# A minibinder for an isochorismatase-like protein

The target is an isochorismatase-like domain-containing protein from Nocardioidaceae.

Target sequence: MTYAVQALLIVDMQVDYFNDSELERCRDDLVAACNTLAARASAAGALVIEVRTEHTRDRSTWALNMRDDDSGMVIEGTTGAEPVAGLHTDEAITVIKTRDSAFFRTELEDLLAAHGIETIALTGVSTESCIATTAADPYARDLRVVLVDEAVASVDPGLNRRTQEQLEKQYRQPTVRLDDVTFTAPGEQLTA

Starting binder: MRFLIRRIRKLIRQFARFLRMYRRAAENGDEEQARPLLPILIAVARRIRRYIRRFIRAIRRRRR

This is the structural model for those sequences.
Amino acid sequence: MTYAVQALLIVDMQVDYFNDSELERCRDDLVAACNTLAARASAAGALVIEVRTEHTRDRSTWALNMRDDDSGMVIEGTTGAEPVAGLHTDEAITVIKTRDSAFFRTELEDLLAAHGIETIALTGVSTESCIATTAADPYARDLRVVLVDEAVASVDPGLNRRTQEQLEKQYRQPTVRLDDVTFTAPGEQLTA
Amino acid sequence: MRFLIRRIRKLIRQFARFLRMYRRAAENGDEEQARPLLPILIAVARRIRRYIRRFIRAIRRRRR
């Protein structure tokens, strides 16, 4: 079965999330999967959105876990906040977030609405946190979401699978194979 | 630094893209298409300003 989507989101593919983490083992495979999908999306005229977390140095954006641990990551202006090597984002629209959901206090919802997007593919890390919340958040707005199996990851494979199962069961947001994803241009929605 | 310059250039292209979309929607009187573009333009403009500030700070540090 193939899944047609109008936008690709690449979430939190940033140096700090991979360095000194079990995610390092899958980094190159994730980058390759994301680049393959981004090339397909671009060729079809679909939107590619790079979502990055960036926290301020003055801690005003820090989430509870960072404040409780007195330890920050993906700090603006640091190498750790940069995209991982090899990720092709030059043609992507950039959205910066400060919480797990890419929709929380960002322009993402407006961006999708401006392009008439109703179905998106999610890629990036981590399946149980930023991916899951970014998938679940727009459910209330009737946005359809697929996760791409080869392009999402967690340090915990069991949690990865359980999260994917819950999203599909509760929100009808399946995890699909990379080869089953196709893209359509959102401009068709704007002209209609 | 080289990443900051590349980042600023990308954001300027992003701003120009959405500004053209906004202008077209406004010329056609299409408020439904125009409305979501204003917060996007504002967000991108704020981001450009922040990255320019970082670039200026980086230049100052290299000169010392």

Every structure and binding effect described here is computed rather than measured.

## Along the binder's two helices

Problem: Lys10→Tyr/Gln14→Glu/Leu37→Phe in the binder would impair predicted recognition of the target. True?

Solution: True, modelled recognition is impaired. The mutant swaps a positive charge for a ring and adds an acid on helix 1, and enlarges a hydrophobic side chain on helix 2. Neither version has a reliable placement on the target, so contacts cannot explain the drop. The starting design remains the parent, the best design so far.

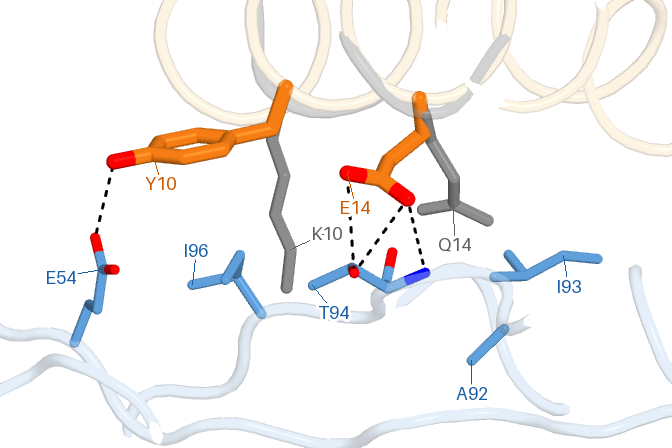
Lys10→Tyr/Gln14→Glu near target Ala92, Ile93 and Thr94, with the old binder overlaid on the new pose, old side chains gray, new ones orange and target residues blue. The close-ups each come from a single predicted structure, whose polar contacts are dashed; only those that persist from model to model count as bonds in the text.

Problem: Is the Leu37→Tyr/Tyr51→Asn mutant predicted to lose affinity for the target?

Solution: Yes, computed affinity is lost. Helix 2 gains an aromatic ring at one position and gives one up at another, but there is still no dependable pose to interpret. The parent stays.

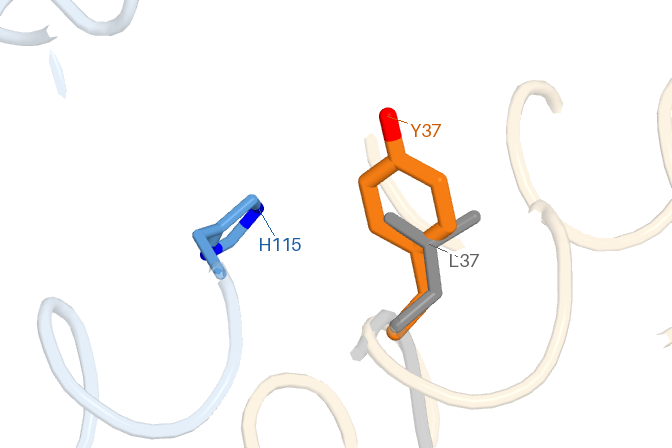
Leu37→Tyr near target His115, with the old binder overlaid on the new pose.

Problem: Is Arg6→His harmful or helpful to the modelled complex?

Solution: Harmful. A long, positive side chain on helix 1 becomes a shorter, mostly neutral ring. With the binder's placement uncertain either way, no particular contact can be blamed. Arg6 is kept.

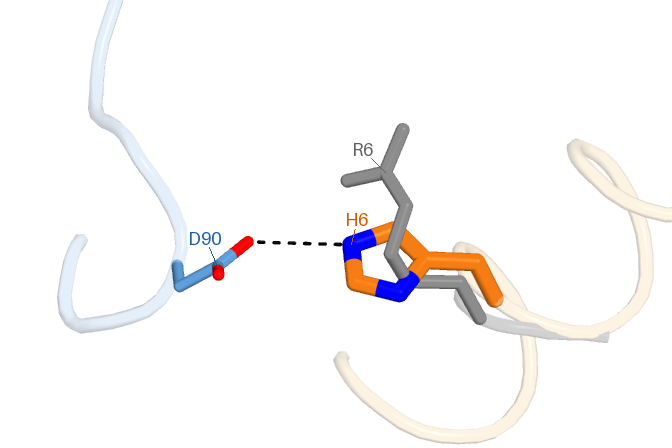
Arg6→His near target Asp90.

Problem: Gln14→Met/Arg17→Phe would impair computed recognition of the target. True?

Solution: True, recognition is predicted to suffer. Two polar residues about a turn apart on helix 1 become hydrophobic, yet the added greasy surface finds no definite site. Both mutations are dropped.

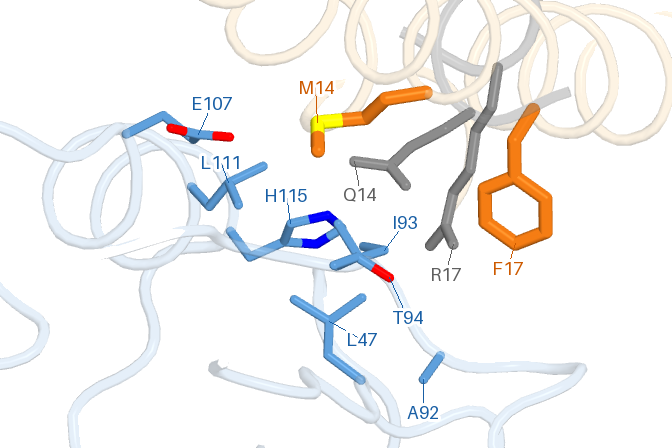
Gln14→Met/Arg17→Phe near target Ile93, Thr94, Leu111 and His115.

Problem: Does the Arg13→His/Arg50→Ile mutant lose predicted affinity?

Solution: Yes, it is expected to bind more weakly. Each helix gives up a positive charge, but the pose remains too uncertain to say which matters. The parent is unchanged.

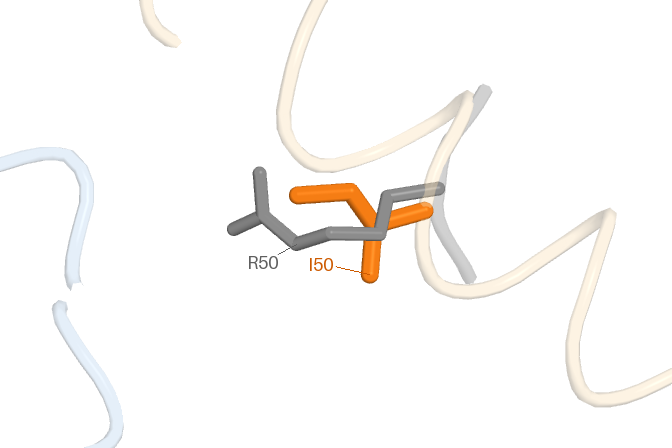
Arg50→Ile, with the old binder overlaid on the new pose and no target residue close enough to draw.

Problem: Does Phe3→Ile/Pro39→Met harm or help the predicted complex?

Solution: It helps, and the binder now takes a defined position. Met39 on helix 2 rests against target Asp110, while Ile3 on helix 1 only grazes target Glu82. Proline lacks a backbone NH and tends to kink helices, so replacing it may steady helix 2, although the two mutations are not tested apart. This mutant becomes the parent.

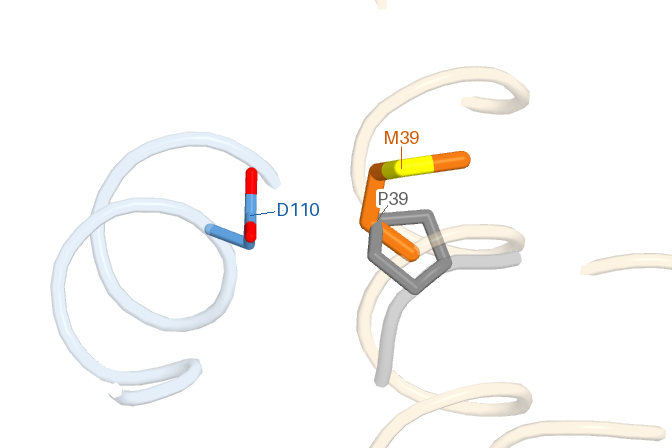
Pro39→Met beside target Asp110.

## The patch around target Asp110 and Leu111

Problem: Pro36→Arg would impair modelled recognition of the target. True?

Solution: True, predicted recognition falls sharply. In the parent, Pro36 on helix 2 nestles against Asp110, Ala113 and Ala114 of a target helix. Arginine might seem a natural partner for the aspartate, but the mutant has no reliable pose. This parent may depend on the compact ring's fit, and Pro36 stays for now.

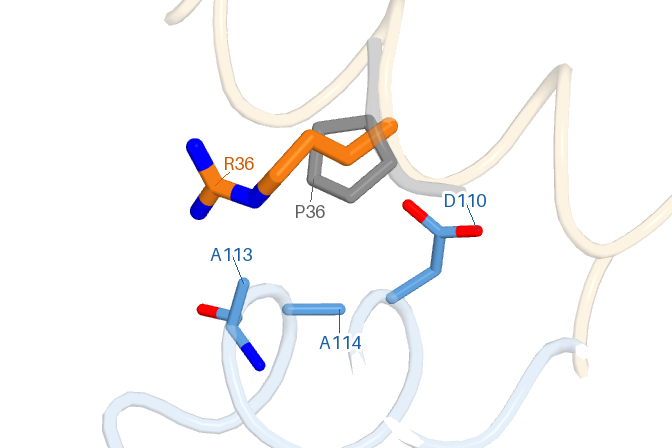
Pro36→Arg overlaid on the parent's pose, by target Asp110, Ala113 and Ala114.

Problem: Is Phe18→Trp/Arg50→Ser expected to cost affinity?

Solution: Yes, the predicted loss is large. Phe18 on helix 1 lies against target Ile93, Leu111 and His115, and Arg50 on helix 2 forms a salt bridge with target Glu76. The mutant no longer docks convincingly. Tryptophan may crowd the hydrophobic patch, and serine cannot replace the charge pair; either could be responsible. The parent stands.

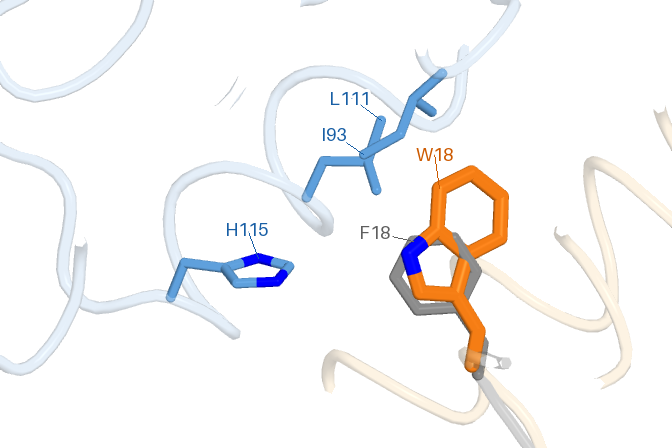
Phe18→Trp overlaid on the parent's pose, among target Ile93, Leu111 and His115.

Problem: Is Ile40→Ser harmful or helpful to the computed complex?

Solution: Very harmful. Ile40 on helix 2 presses against target Asp110 and Leu111, and with serine the defined pose disappears. Since this is the only mutation, it suggests that the position needs nonpolar surface to cover the target's leucine. Ile40 is retained.

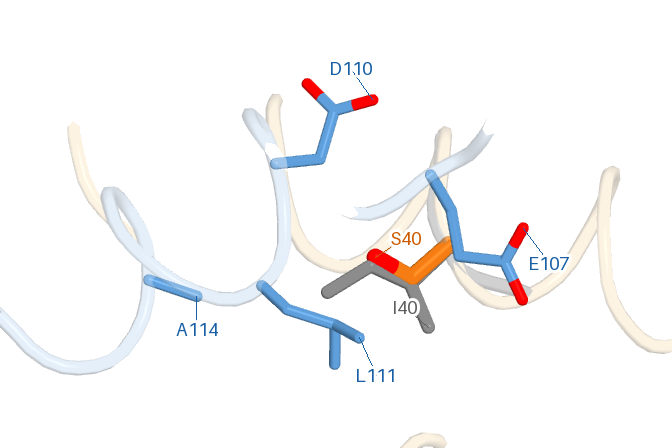
Ile40→Ser overlaid on the parent's pose, facing target Asp110 and Leu111.

## The target strand from Ile93 to Ile96

Problem: Gln14→Trp/Arg47→Ser would impair predicted recognition. True?

Solution: True, and the modelled damage is severe. Binder Gln14 leans on target Ile93, while Arg47 on helix 2 lies along target Ile96 and pairs with target Glu107. The mutant's placement becomes uncertain. A bulky indole may not fit against the strand, and serine offers neither arginine's reach nor its charge. Neither mutation is kept.

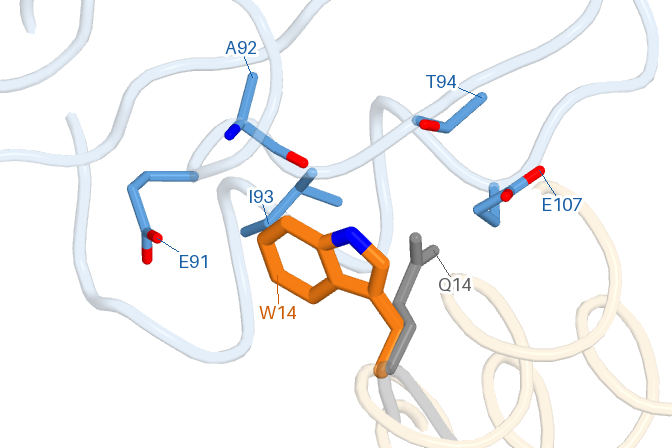
Gln14→Trp overlaid on the parent's pose, near target Ala92, Ile93 and Thr94.

Problem: Does the Ile3→Trp/Arg47→Gln mutant lose computed affinity?

Solution: Yes, predicted affinity drops, and the pose is again unreliable. Binder Ile3 hardly reaches target Glu82, so it has little contact to lose, though tryptophan adds bulk. Glutamine at 47 retains some length but cannot form the salt bridge with target Glu107. The two effects cannot be separated, and the parent stays.

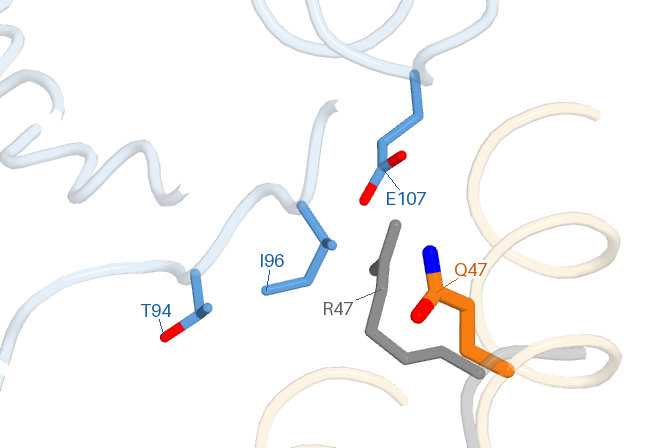
Arg47→Gln near target Thr94, Ile96 and Glu107.

Problem: Is Arg7→Met/Lys10→Phe/Pro36→Ser harmful or helpful to the modelled complex?

Solution: Strongly harmful. Binder Arg7 forms a salt bridge with target Glu82, despite the like charge of target Arg52 nearby. Binder Lys10 hydrogen-bonds to target Thr94 and the backbone of Thr89 and Ala92. Methionine and phenylalanine cannot make such bonds, and serine removes the proline ring from the target helix. No trustworthy pose survives, and all three mutations are discarded.

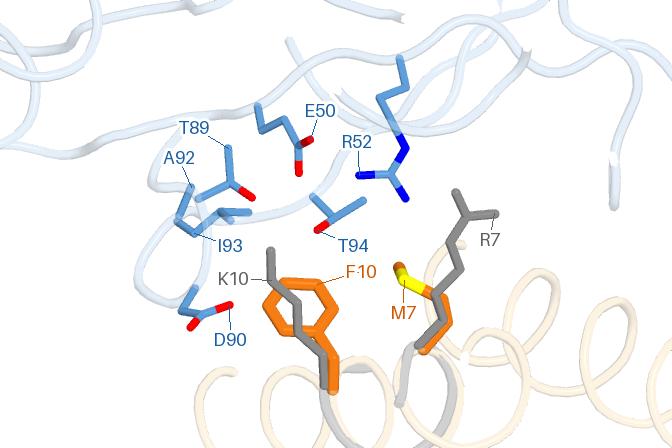
Arg7→Met/Lys10→Phe overlaid on the parent's pose, near target Arg52, Thr89, Ala92 and Thr94.

## From target His115 to the Glu76 loop

Problem: Met21→Ser/Ile40→Lys/Arg50→Asn would impair computed recognition. True?

Solution: True, predicted recognition is greatly impaired and the binder's placement is lost. Binder Met21 on helix 1 covers target His115, Ile40 meets target Asp110 and Leu111, and Arg50 pairs with target Glu76. The mutant shortens the first, puts a charge beside the leucine and neutralizes the last. Any of these could contribute. The parent is retained.

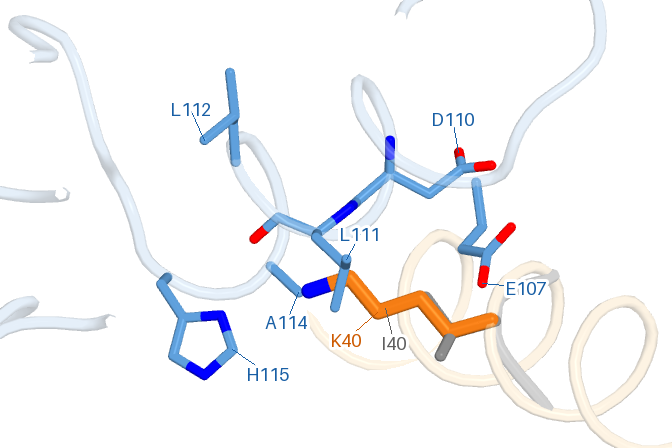
Ile40→Lys overlaid on the parent's pose, near target Asp110, Leu111 and Ala114.

Problem: Is the Arg54→Leu mutant predicted to lose affinity?

Solution: No, it gains a great deal of predicted affinity. Binder Arg54 on helix 2 forms a salt bridge with target Glu54 and lies against target Glu76; leucine keeps only the packing on Glu76. Elsewhere, binder Gln33 comes to rest on target Ala114, and binder Arg47 loses its salt bridge with target Glu107.

These contacts do not readily explain so large a gain. Exposed salt bridges are often worth little, and leucine may seat the helix better or ease repulsion among the binder's many arginines. This mutant is the new parent.

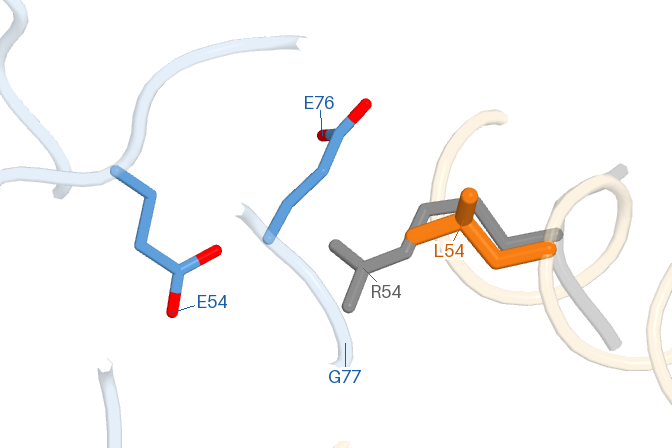
Arg54→Leu by target Glu54, Glu76 and Gly77.

Problem: Does Lys10→Arg/Gln14→Val/Arg50→His harm or help the predicted complex?

Solution: It harms it badly, leaving no dependable pose. In this parent, binder Lys10 pairs with target Glu50 alongside its hydrogen bonds to Thr89, Ala92 and Thr94. Arginine keeps the charge, but its broad tip may not suit that site. Valine cannot reproduce binder Gln14's hydrogen bond to the backbone of target Thr94, and histidine is a poor substitute for binder Arg50 opposite target Glu76. The blame cannot be divided, and the parent stays.

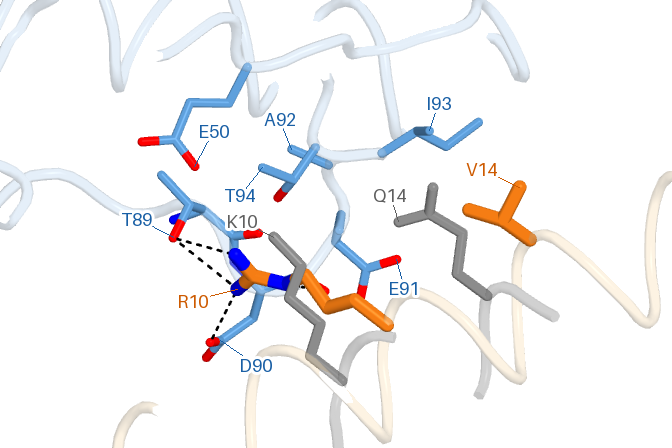
Lys10→Arg/Gln14→Val near target Glu50, Thr89, Ala92 and Thr94.

## The target helix and its neighboring strand

Problem: Gln33→Val/Pro36→Arg/Ile40→Val would impair modelled recognition. True?

Solution: Not true; recognition is predicted to improve. All three positions are on helix 2. Val33 still touches target Ala114, though it loses glutamine's hydrogen bond to that residue's backbone. Arg36 keeps proline's packing on target Asp110 and Ala114, reaches Ala113 and adds a salt bridge with Asp110. Val40 holds on to target Asp110 and Leu111 and also meets Glu107.

Pro36→Arg alone fares very poorly in the earlier parent, so its effect seems to depend on context, perhaps Leu54 or the two valines. No single mutation earns the credit, and all three pass into the new parent.

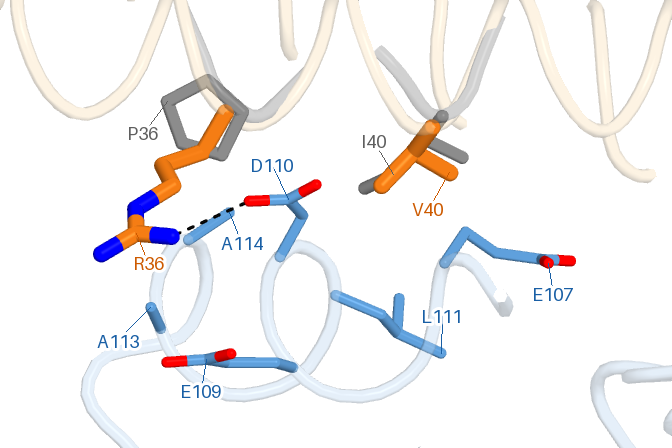
Pro36→Arg/Ile40→Val against target Glu107, Asp110, Leu111, Ala113 and Ala114.

Problem: Does the Arg17→Glu/Val40→Asp mutant lose computed affinity?

Solution: Yes, the predicted loss is steep, and the pose becomes uncertain. Binder Arg17 on helix 1 lies across target Ile93, and Val40 sits among target Glu107, Asp110 and Leu111. Aspartate would bring a negative charge between two acids and against a leucine. That fits the poor showing of other polar residues at 40, though the charge reversal at 17 may also contribute. The parent is kept.

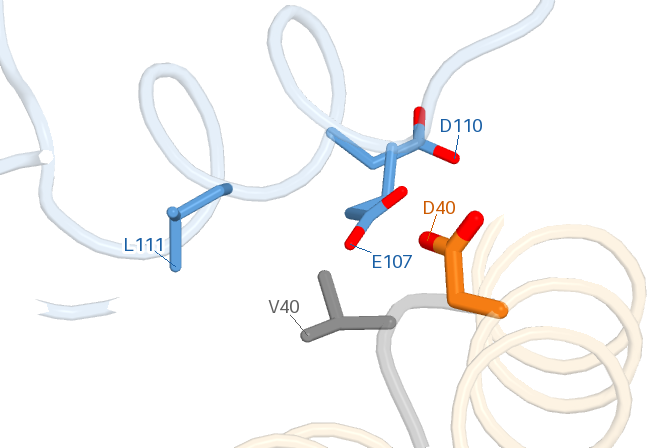
Val40→Asp facing target Glu107, Asp110 and Leu111.

Problem: Is Gln14→Asp/Leu37→Asn/Tyr51→Ile harmful or helpful to the modelled complex?

Solution: Very harmful. Asp14 only brushes target Ala92, Ile93 and Thr94, losing glutamine's packing and backbone hydrogen bond. Asn37 scarcely reaches target Ala114, which leucine covers. Ile51 makes no lasting contact, whereas tyrosine hydrogen-bonds to target Arg52 and Glu54 and rests on the latter.

Binder Lys10 also loses its salt bridge with target Glu50. Binder Arg7 and Arg47 gain salt bridges with target Glu54 and Glu107, respectively, and binder Arg13 bonds to the backbone of target Asp90, but these apparently do not compensate. The parent stays.

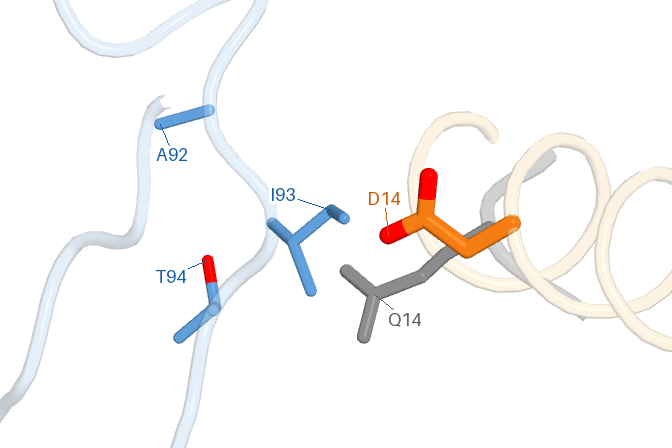
Gln14→Asp beside target Ala92, Ile93 and Thr94.

## What the target asks of a binder

The best design carries Phe3→Ile/Gln33→Val/Pro36→Arg/Pro39→Met/Ile40→Val/Arg54→Leu. It is predicted to bind far better than the start, with a confidently modelled interface.

Final binder: MRILIRRIRKLIRQFARFLRMYRRAAENGDEEVARRLLMVLIAVARRIRRYIRLFIRAIRRRRR

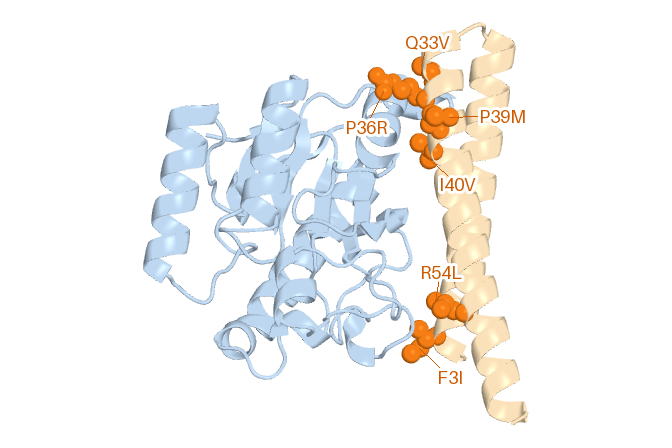
The final complex, with the target pale blue, the binder pale orange and side chains that differ from the start shown as orange spheres.

The predictions favor nonpolar cover for the target helix from Glu107 to His115, supplied by binder Phe18, Met21, Val33, Leu37, Met39, Val40 and Ala43. Position 40 gives the clearest lesson: isoleucine and valine are accommodated, while every mutant with serine, lysine or aspartate there fares far worse. Arg36 can pair with target Asp110, but is favored only in the later setting with Val33, Val40 and Leu54.

Around the target strand, the models favor long polar side chains. Binder Lys10 reaches target Glu50, Thr94 and nearby backbone, Gln14 bonds to the Thr94 backbone, and Arg17 and Arg47 lie on target Ile93 and Ile96. Toward the target's loops, binder Arg7 and Arg50 pair with Glu82 and Glu76, Ile3 touches Glu82, and Tyr51 bonds to Arg52 and Glu54. At binder position 54, leucine is strongly preferred to arginine despite the acidic surroundings.

The predictions argue against polar or charged residues at 40 and against replacing Lys10, Gln14, Arg47, Arg50 or Tyr51, though those five are only ever changed alongside other mutations. They also caution against judging a design by its salt bridges alone.